Client: The target is a DUF6189 family protein from Actinomycetes: MEIRELAELTGRVIDRVVPRLEARGSAARYAESIRGANRAGEWQIALESLVGVLADEGIAVTADDHRDLTRLFDHFARSRSADVRSRAELGRSDLDKVVVS

The starting nanobody is: EVQLVESGGGLVQPGGSLRLSCAASGYTYGIYRTGWYRQAPGKGREFVAAITRRNITNYADSVKGRFTISRDNSKNTVYLQMNSLRAEDTAVYYCAAWSFEDGFSWYWGQGTQVTVSS

The two are predicted to dock like this:
């Protein structure tokens, strides 16, 4: 996945999913930090934070969003960086716990 | 702004058990998740286990069924109970905390050595 495609897909997923956090009092506090990380180009941080909050708060996503998140974490899982791959393992584990509706 | 101190490492025989502790201090309000990573000589850091403030747990496949992560809310402390230890579990175990304050940051402890040897 090229950097342009990574940035565009990440942005679309965040725009579609973060409003679900904003609708929850307990989860709304994370929304600004996730959007900020995304704007700063910290896409893995933004996406890790997003799926962690979704799983922890039991917030559902659509099947399309879950598929897009899977593609994004698959990209990180192929990194040459052991740290990037190791963080992606946790994110994939969170994603497996995210409710799909 | 967050300090993590690991304890409970040591030398143990195969099949034995150890309990690691990670005590957090400083600005702990923003800690969303605490977990354990490990690093064997010549290898990168490997995810082991993590727990959220709401007790959602994650485990690496290599430790499922043998390791249990838990937390004590009153002590800002996270525990890793390691049972049925094997030689391949030999590593330095690092506590890591993930904070959402100030744009999400990772904090790392100094590590505690676990050696599994007969």
């Amino acid at each position: 996945m090229e950097i342009r495609e990574l940035a565009e897909l990440t942005g679309r997923v965040i725009d579609r999913v973060v409003p679900r956090l904003e609708a929850r009092g307990s989860a709304a506090r994370y929304a600004e930090s996730i959007r900020g990380a995304n704007r700063a180009g910290e896409w893995q941080i933004a996406l890790e934070s997003l799926v962690g909050v979704l799983a922890d708060e039991g917030i559902a996503v659509t099947a399309d969003d879950h598929r897009d998140l899977t593609r994004l974490f698959d990209h990180f899982a192929r990194s040459r960086s052991a740290d990037v791959r190791s963080r992606a393992e946790l994110g994939r584990s969170d994603l497996d716990k995210v409710v799909v509706s | 702004e967050v300090q993590l101190v690991e304890s409970g490492g040591g030398l143990v025989q195969p099949g034995g058990s150890l309990r690691l502790s990670c005590a957090a201090s400083g600005y702990t309000y923003g800690i969303y998740r605490t977990g354990w990573y490990r690093q064997a000589p010549g290898k990168g850091r490997e995810f082991v286990a993590a727990i959220t403030r709401r007790n959602i747990t994650n485990y690496a496949d290599s430790v499922k069924g043998r390791f249990t992560i838990s937390r004590d809310n009153s002590k800002n402390t996270v525990y890793l109970q390691m049972n049925s230890l094997r030689a391949e579990d030999t590593a330095v175990y690092y506590c890591a905390a993930w904070s959402f304050e100030d744009g999400f940051s990772w904090y790392w402890g100094q590590g505690t050595q676990v050696t599994v040897s007969s």

Consultant: All structures and binding effects here are computed predictions, so experiments might show something different.

Client: Numbering each chain sequentially, the first design changes binder tyrosine 32 to lysine and phenylalanine 104 to glutamine. Tyr32 touches target Tyr30, Gly52, Val53 and Asp56, while Phe104 touches target Ser33, Ile34, Ile45 and Ser49.

Consultant: Predicted binding is about level, so the start remains the parent sequence, on which changes are made. Lys32 keeps only target Tyr30, and Gln104 has no steady partner. New packing by binder Tyr37 and Trp106 on target Ser86 and Leu90 may compensate.

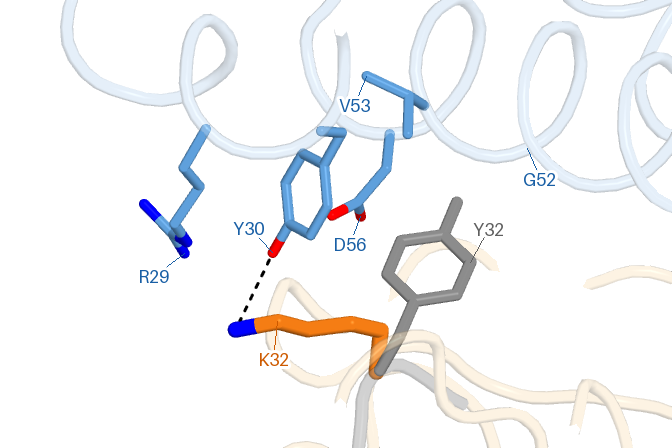
Tyrosine 32 (gray) to lysine (orange), with target Tyr30, Gly52, Val53 and Asp56 in blue. The close-ups each come from a single predicted structure, whose polar contacts are dashed; some don't hold up in repeat predictions, and the text doesn't count them.

Client: What about alanine 50, which grazes target Leu90, to phenylalanine, with phenylalanine 104 to histidine?

Consultant: That gives a predicted loss, with no reliable placement on the target. Crowding at 50 or poorer packing at 104 could be responsible.

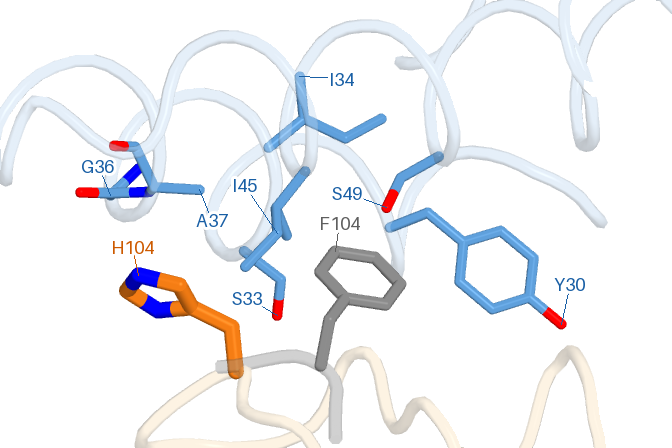
Phenylalanine 104 to histidine, near target Ser33, Ile34, Ile45 and Ser49.

Client: And arginine 33 to glutamate with arginine 54 to tyrosine? Arg33 lies against target Leu90 and pairs with Asp94; Arg54 forms salt bridges to target Asp56 and Glu57.

Consultant: The predicted loss is large, and no convincing complex emerges. Removing positive charges and adding a negative one probably suits this acidic surface poorly.

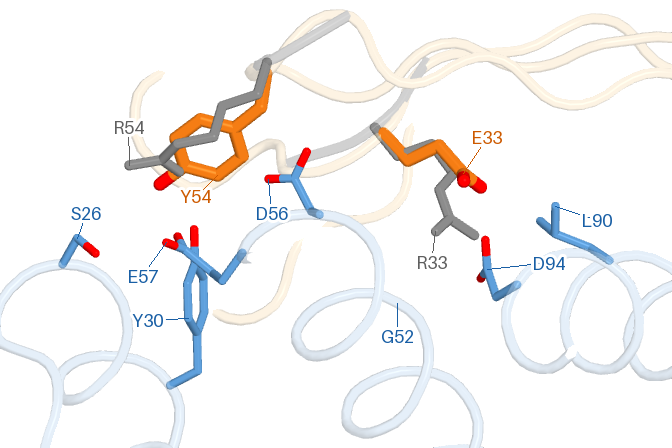
Arginine 33 to glutamate and arginine 54 to tyrosine, overlaid on the parent pose near target Asp56, Glu57 and Asp94.

Client: Suppose we change only asparagine 58 to histidine. It touches target Leu90 and hydrogen-bonds to Ser93 and Asp94.

Consultant: A loss is predicted, with the binding arrangement uncertain. The bulkier ring may be unable to reproduce the amide's hydrogen bonds.

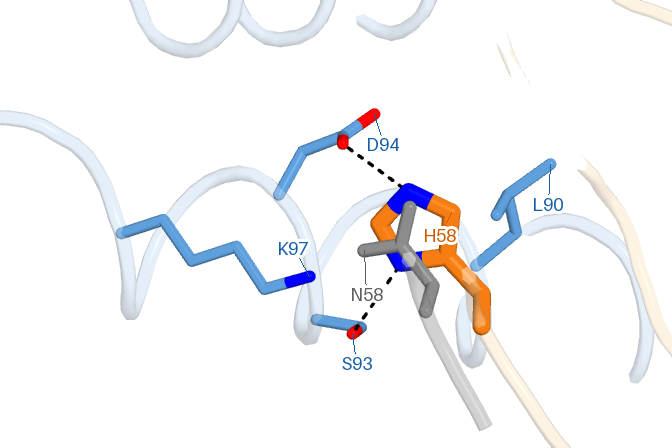
Asparagine 58 to histidine, beside target Leu90, Ser93 and Asp94.

Client: How about arginine 33 to glutamate, arginine 54 to glutamine and phenylalanine 100 to tyrosine? The arginines hold those salt bridges, and Phe100 rests on target Tyr30.

Consultant: This brings a large predicted loss and no dependable pose. Disrupted charge pairing is again plausible, though the tyrosine's share cannot be separated.

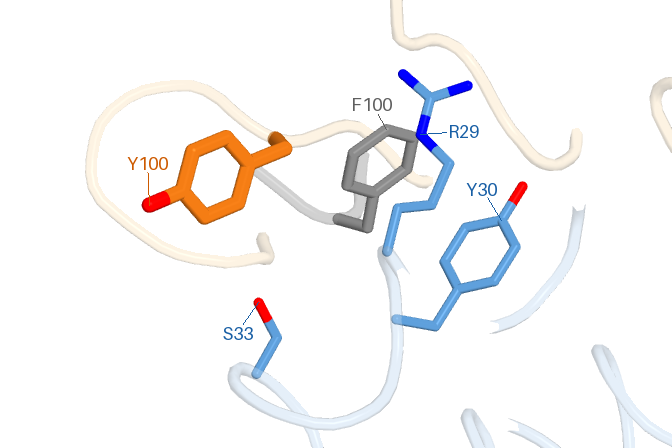
Phenylalanine 100 to tyrosine, overlaid on the parent pose near target Arg29, Tyr30 and Ser33.

Client: Next is isoleucine 56 to arginine. The isoleucine sits against target Asp56.

Consultant: It yields a predicted gain and becomes the parent sequence. Arg56 packs against target Ala55 and Asp56 and forms a salt bridge with the latter. That pairing apparently outweighs having the target's positive Lys97 nearby.

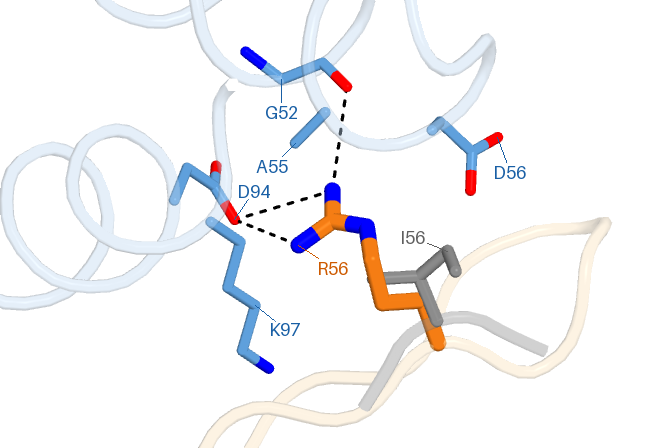
Isoleucine 56 to arginine, with target Ala55, Asp56 and Lys97.

Client: What does arginine 33 to lysine do, given its contacts with target Leu90 and Asp94?

Consultant: It produces a predicted loss. Lysine keeps the salt bridge to Asp94 but gives up the packing on Leu90, suggesting that arginine's shape matters alongside its charge.

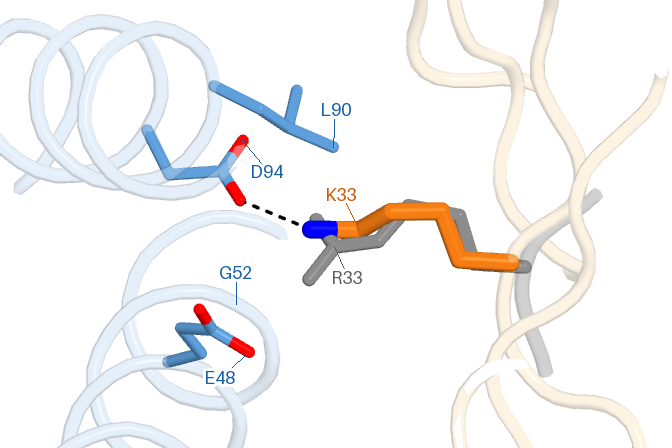
Arginine 33 to lysine, near target Glu48, Leu90 and Asp94.

Client: And tyrosine 32 to methionine? In this parent sequence, the ring packs only against target Tyr30.

Consultant: The prediction is essentially unchanged, so tyrosine stays. Methionine also reaches target Tyr30, and its nonpolar chain seems an adequate substitute.

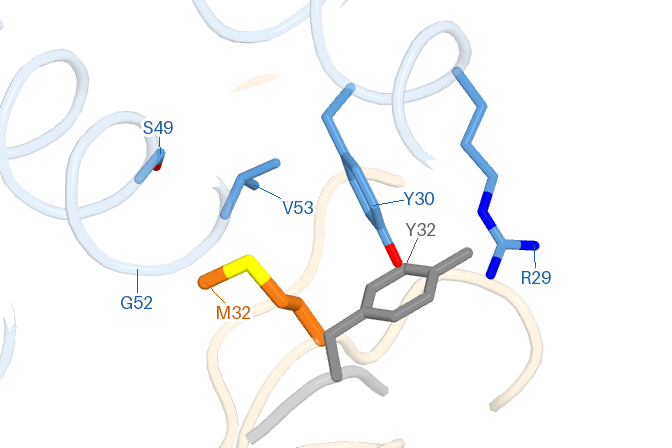
Tyrosine 32 to methionine, beside target Tyr30, Gly52 and Val53.

Client: Consider glycine 103 to glutamate with tryptophan 106 to tyrosine. Gly103 has no lasting contact, and Trp106 only brushes target Glu48 and Arg87.

Consultant: Together they give a predicted gain, and both are carried forward. Tyr106 packs against target Arg87, while Glu103 finds no steady partner and binder Phe47 loses its backbone hydrogen bond to target Ser86. The smaller ring may fit better, but neither change is tested alone.

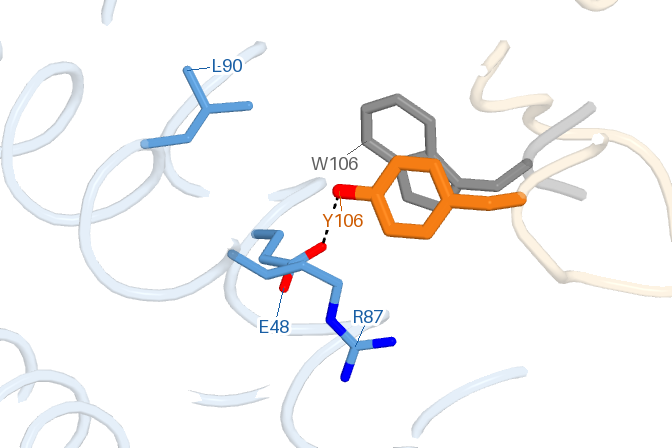
Tryptophan 106 to tyrosine, with target Glu48, Arg87 and Leu90.

Client: What about phenylalanine 100 to arginine? Its ring lies on target Tyr30, and its backbone hydrogen-bonds to target Ser33.

Consultant: A large predicted loss follows. Arg100 hydrogen-bonds to target Tyr30 and packs against it and Val53, but binder Phe104 loses target Ser33 and Ile45. The arginine probably unsettles the surrounding CDR3 loop.

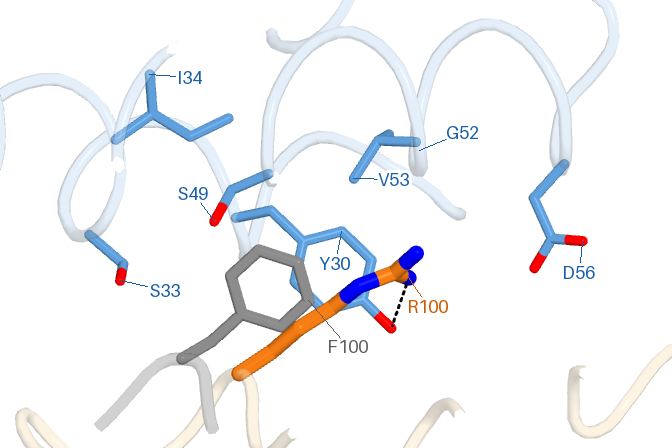
Phenylalanine 100 to arginine, among target Tyr30, Ser33 and Val53.

Client: Take phenylalanine 104 to alanine, serine 105 to methionine and tyrosine 106 to arginine. Phe104 covers target Ser33, Ala37 and Ile45, Ser105 has no stable contact, and Tyr106 meets target Arg87.

Consultant: The design shows a large predicted loss and cannot be placed reliably. Likely causes include removing both rings and bringing a positive charge toward target Arg87.

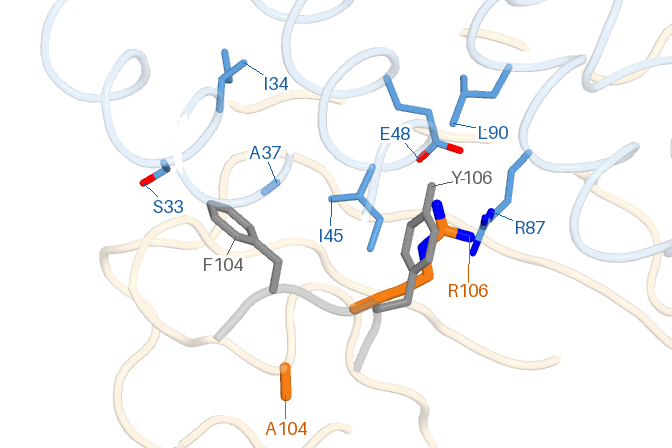
Phenylalanine 104 to alanine and tyrosine 106 to arginine, overlaid on the parent pose near target Ser33, Ile45 and Arg87.

Client: And arginine 54 to alanine alone? It now touches target Asp56 and forms a salt bridge with Glu57.

Consultant: That causes a large predicted loss, leaving no trustworthy pose. Alanine has neither reach nor charge, which suggests that losing Arg54 also hurts the earlier designs that replace it.

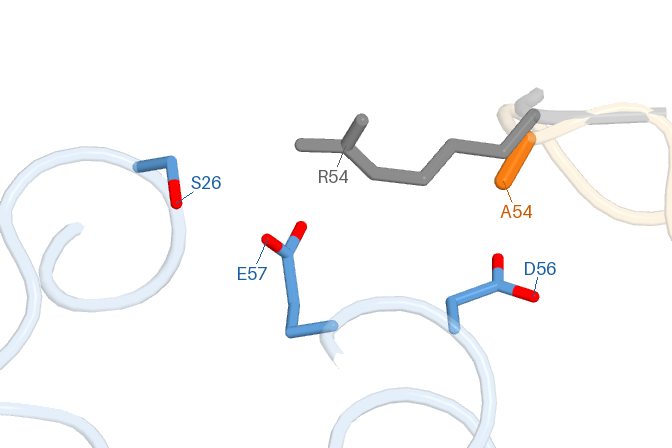
Arginine 54 to alanine, overlaid on the parent pose beside target Asp56 and Glu57.

Client: Another design changes tyrosine 29 to isoleucine, threonine 52 to tryptophan and phenylalanine 100 to glycine. Tyr29 skims target Arg29, Thr52 hydrogen-bonds to target Asp56, and Phe100 contacts target Tyr30 and Ser33.

Consultant: The result is a large predicted loss with an unresolved arrangement. Tryptophan may crowd a small polar site, and glycine removes a packing ring, but the individual effects are unknown.

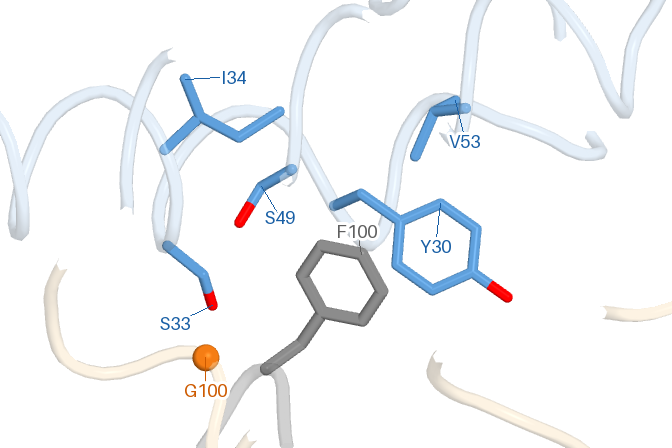
Phenylalanine 100 to glycine, overlaid on the parent pose near target Tyr30 and Ser33.

Client: How does tryptophan 98 to leucine fare? The ring touches target Glu48 and Ser49 and hydrogen-bonds to the serine.

Consultant: The predicted gain is large, making this the parent sequence. Leu98 retains only the packing on target Ser49, and binder Phe104 loses target Ile45. However, binder Arg45 now meets target Asp83, and the backbone of binder Asp102 hydrogen-bonds to target Ser33. A smaller side chain may let the wider interface settle.

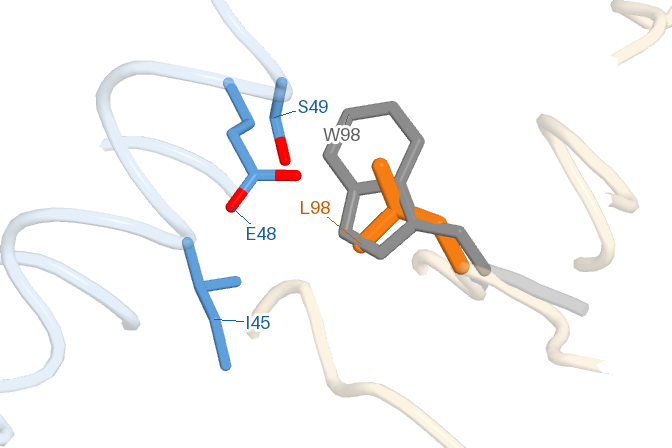
Tryptophan 98 to leucine, with target Ile45, Glu48 and Ser49.

Client: What of asparagine 58 to aspartate, phenylalanine 100 to tyrosine and serine 105 to histidine? Asn58 hydrogen-bonds to target Ser93 and Asp94, Phe100 touches target Arg29 and Tyr30, and Ser105 grazes target Ile45.

Consultant: They bring a large predicted loss. Asp58 gains a salt bridge to target Lys97 but sits beside the negative Asp94. Tyr100 contacts target Tyr30 and Ser33, and His105 holds nothing steadily. Binder Thr57 and Phe104 lose backbone hydrogen bonds, and Leu98 leaves target Ser49. Repulsion at 58 is one possible cause.

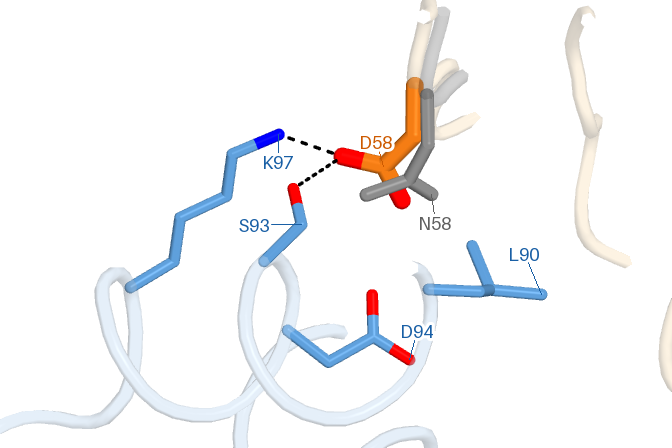
Asparagine 58 to aspartate, near target Ser93, Asp94 and Lys97.

Client: Now tyrosine 32 to phenylalanine, threonine 57 to glutamine and glutamate 101 to glycine. Tyr32 packs against target Tyr30, Gly52 and Val53, hydrogen-bonding to Gly52 and Asp56. The Thr57 backbone bonds to target Lys97, and Glu101 lacks a steady partner.

Consultant: A gain is predicted, and all three enter the parent sequence. Phe32 packs against the same residues without hydrogen bonds, and Gln57 keeps the backbone bond. Gly101 takes over from binder Asp102 in bonding to target Ser33, while binder Phe47 regains its bond to target Ser86. Glycine's flexibility may help, though the credit cannot be divided.

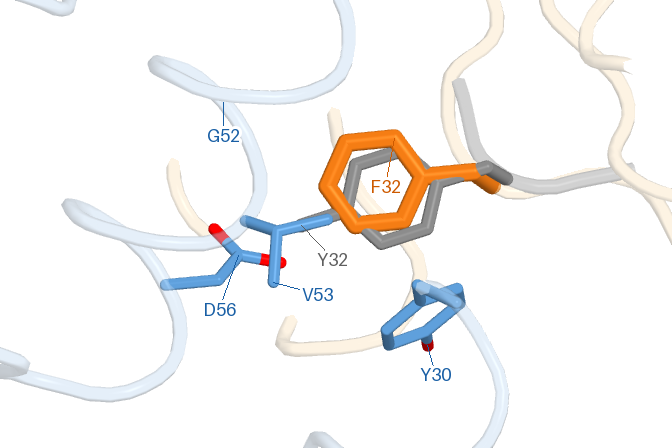
Tyrosine 32 to phenylalanine, among target Tyr30, Gly52, Val53 and Asp56.

Client: And glycine 101 to alanine, given that backbone bond to target Ser33?

Consultant: Predicted binding holds about steady, so glycine remains. Ala101 loses the contact, but the backbones of binder Phe100 and Asp102 bond to that serine instead, apparently compensating.

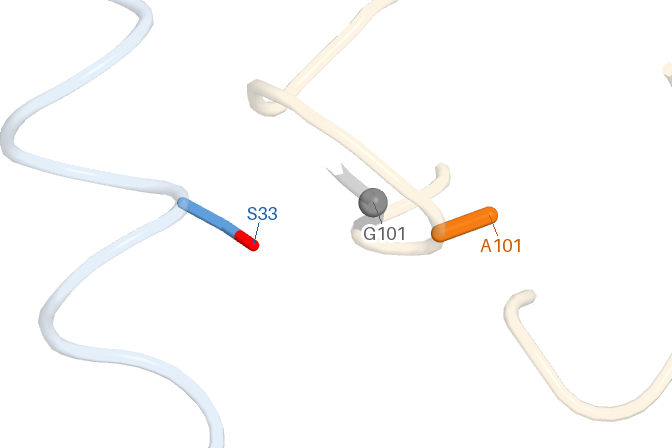
Glycine 101 to alanine, beside target Ser33.

Client: What about phenylalanine 32 to tyrosine with arginine 56 to lysine? Phe32 has the packing just described. Arg56 contacts target Gly52 and Ala55 and forms salt bridges with Asp56 and Asp94.

Consultant: That pair gives a large predicted loss. Tyr32 recovers its hydrogen bonds, while Lys56 touches target Asp56 and bonds to the Ala55 backbone but makes neither salt bridge. Binder Phe47 also loses its bond to target Ser86. Since earlier parent sequences tolerate tyrosine, lysine is the likelier cause, though it is not isolated.

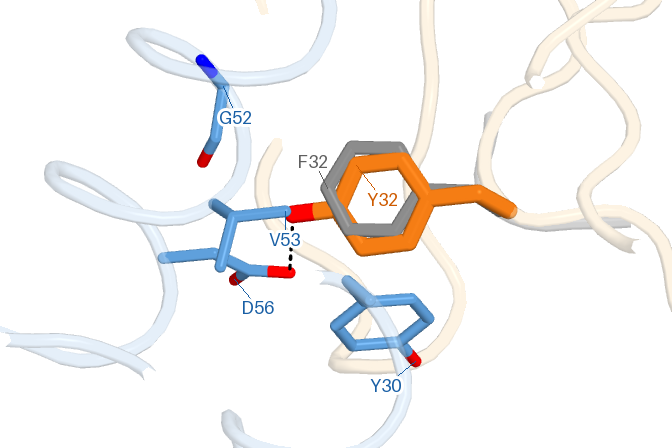
Phenylalanine 32 to tyrosine, with target Tyr30, Gly52, Val53 and Asp56.

Client: Which design is best overall?

Consultant: The one carrying Phe32, Arg56, Gln57, Leu98, Gly101, Glu103 and Tyr106, with a confidently modelled interface and a large predicted gain over the start: EVQLVESGGGLVQPGGSLRLSCAASGYTYGIFRTGWYRQAPGKGREFVAAITRRNRQNYADSVKGRFTISRDNSKNTVYLQMNSLRAEDTAVYYCAALSFGDEFSYYWGQGTQVTVSS

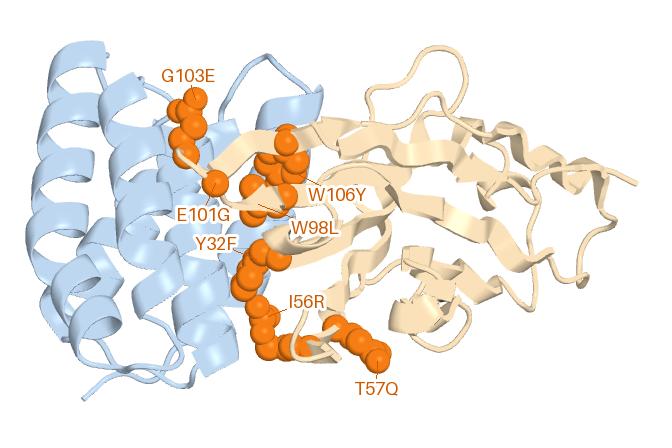
The final complex, with the target pale blue, the binder pale orange and side chains that differ from the start as orange spheres.

Client: So what does this target want from a binder?

Consultant: The predictions favor arginines at binder positions 33, 54 and 56, facing target Glu48, Asp56, Glu57 and Asp94. Even lysine appears to be an incomplete substitute at 33, and possibly at 56. Small, neutral hydrogen-bonding residues seem to suit the neighboring sites, with Thr52 meeting target Asp56 and Asn58 meeting target Ser93 and Asp94.

For packing, they favor phenylalanines at 100 and 104 around target Tyr30 and Ser33, and leucine over tryptophan at 98. Tyr106 and the framework's Tyr37, Arg45 and Phe47 add contacts along the target from Asp83 to Leu90. Binder positions 32 and 101 look more tolerant.

The predictions argue against removing the interface arginines, placing histidine or probably aspartate at 58, or putting arginine at 100, where new contacts come at the expense of neighboring packing.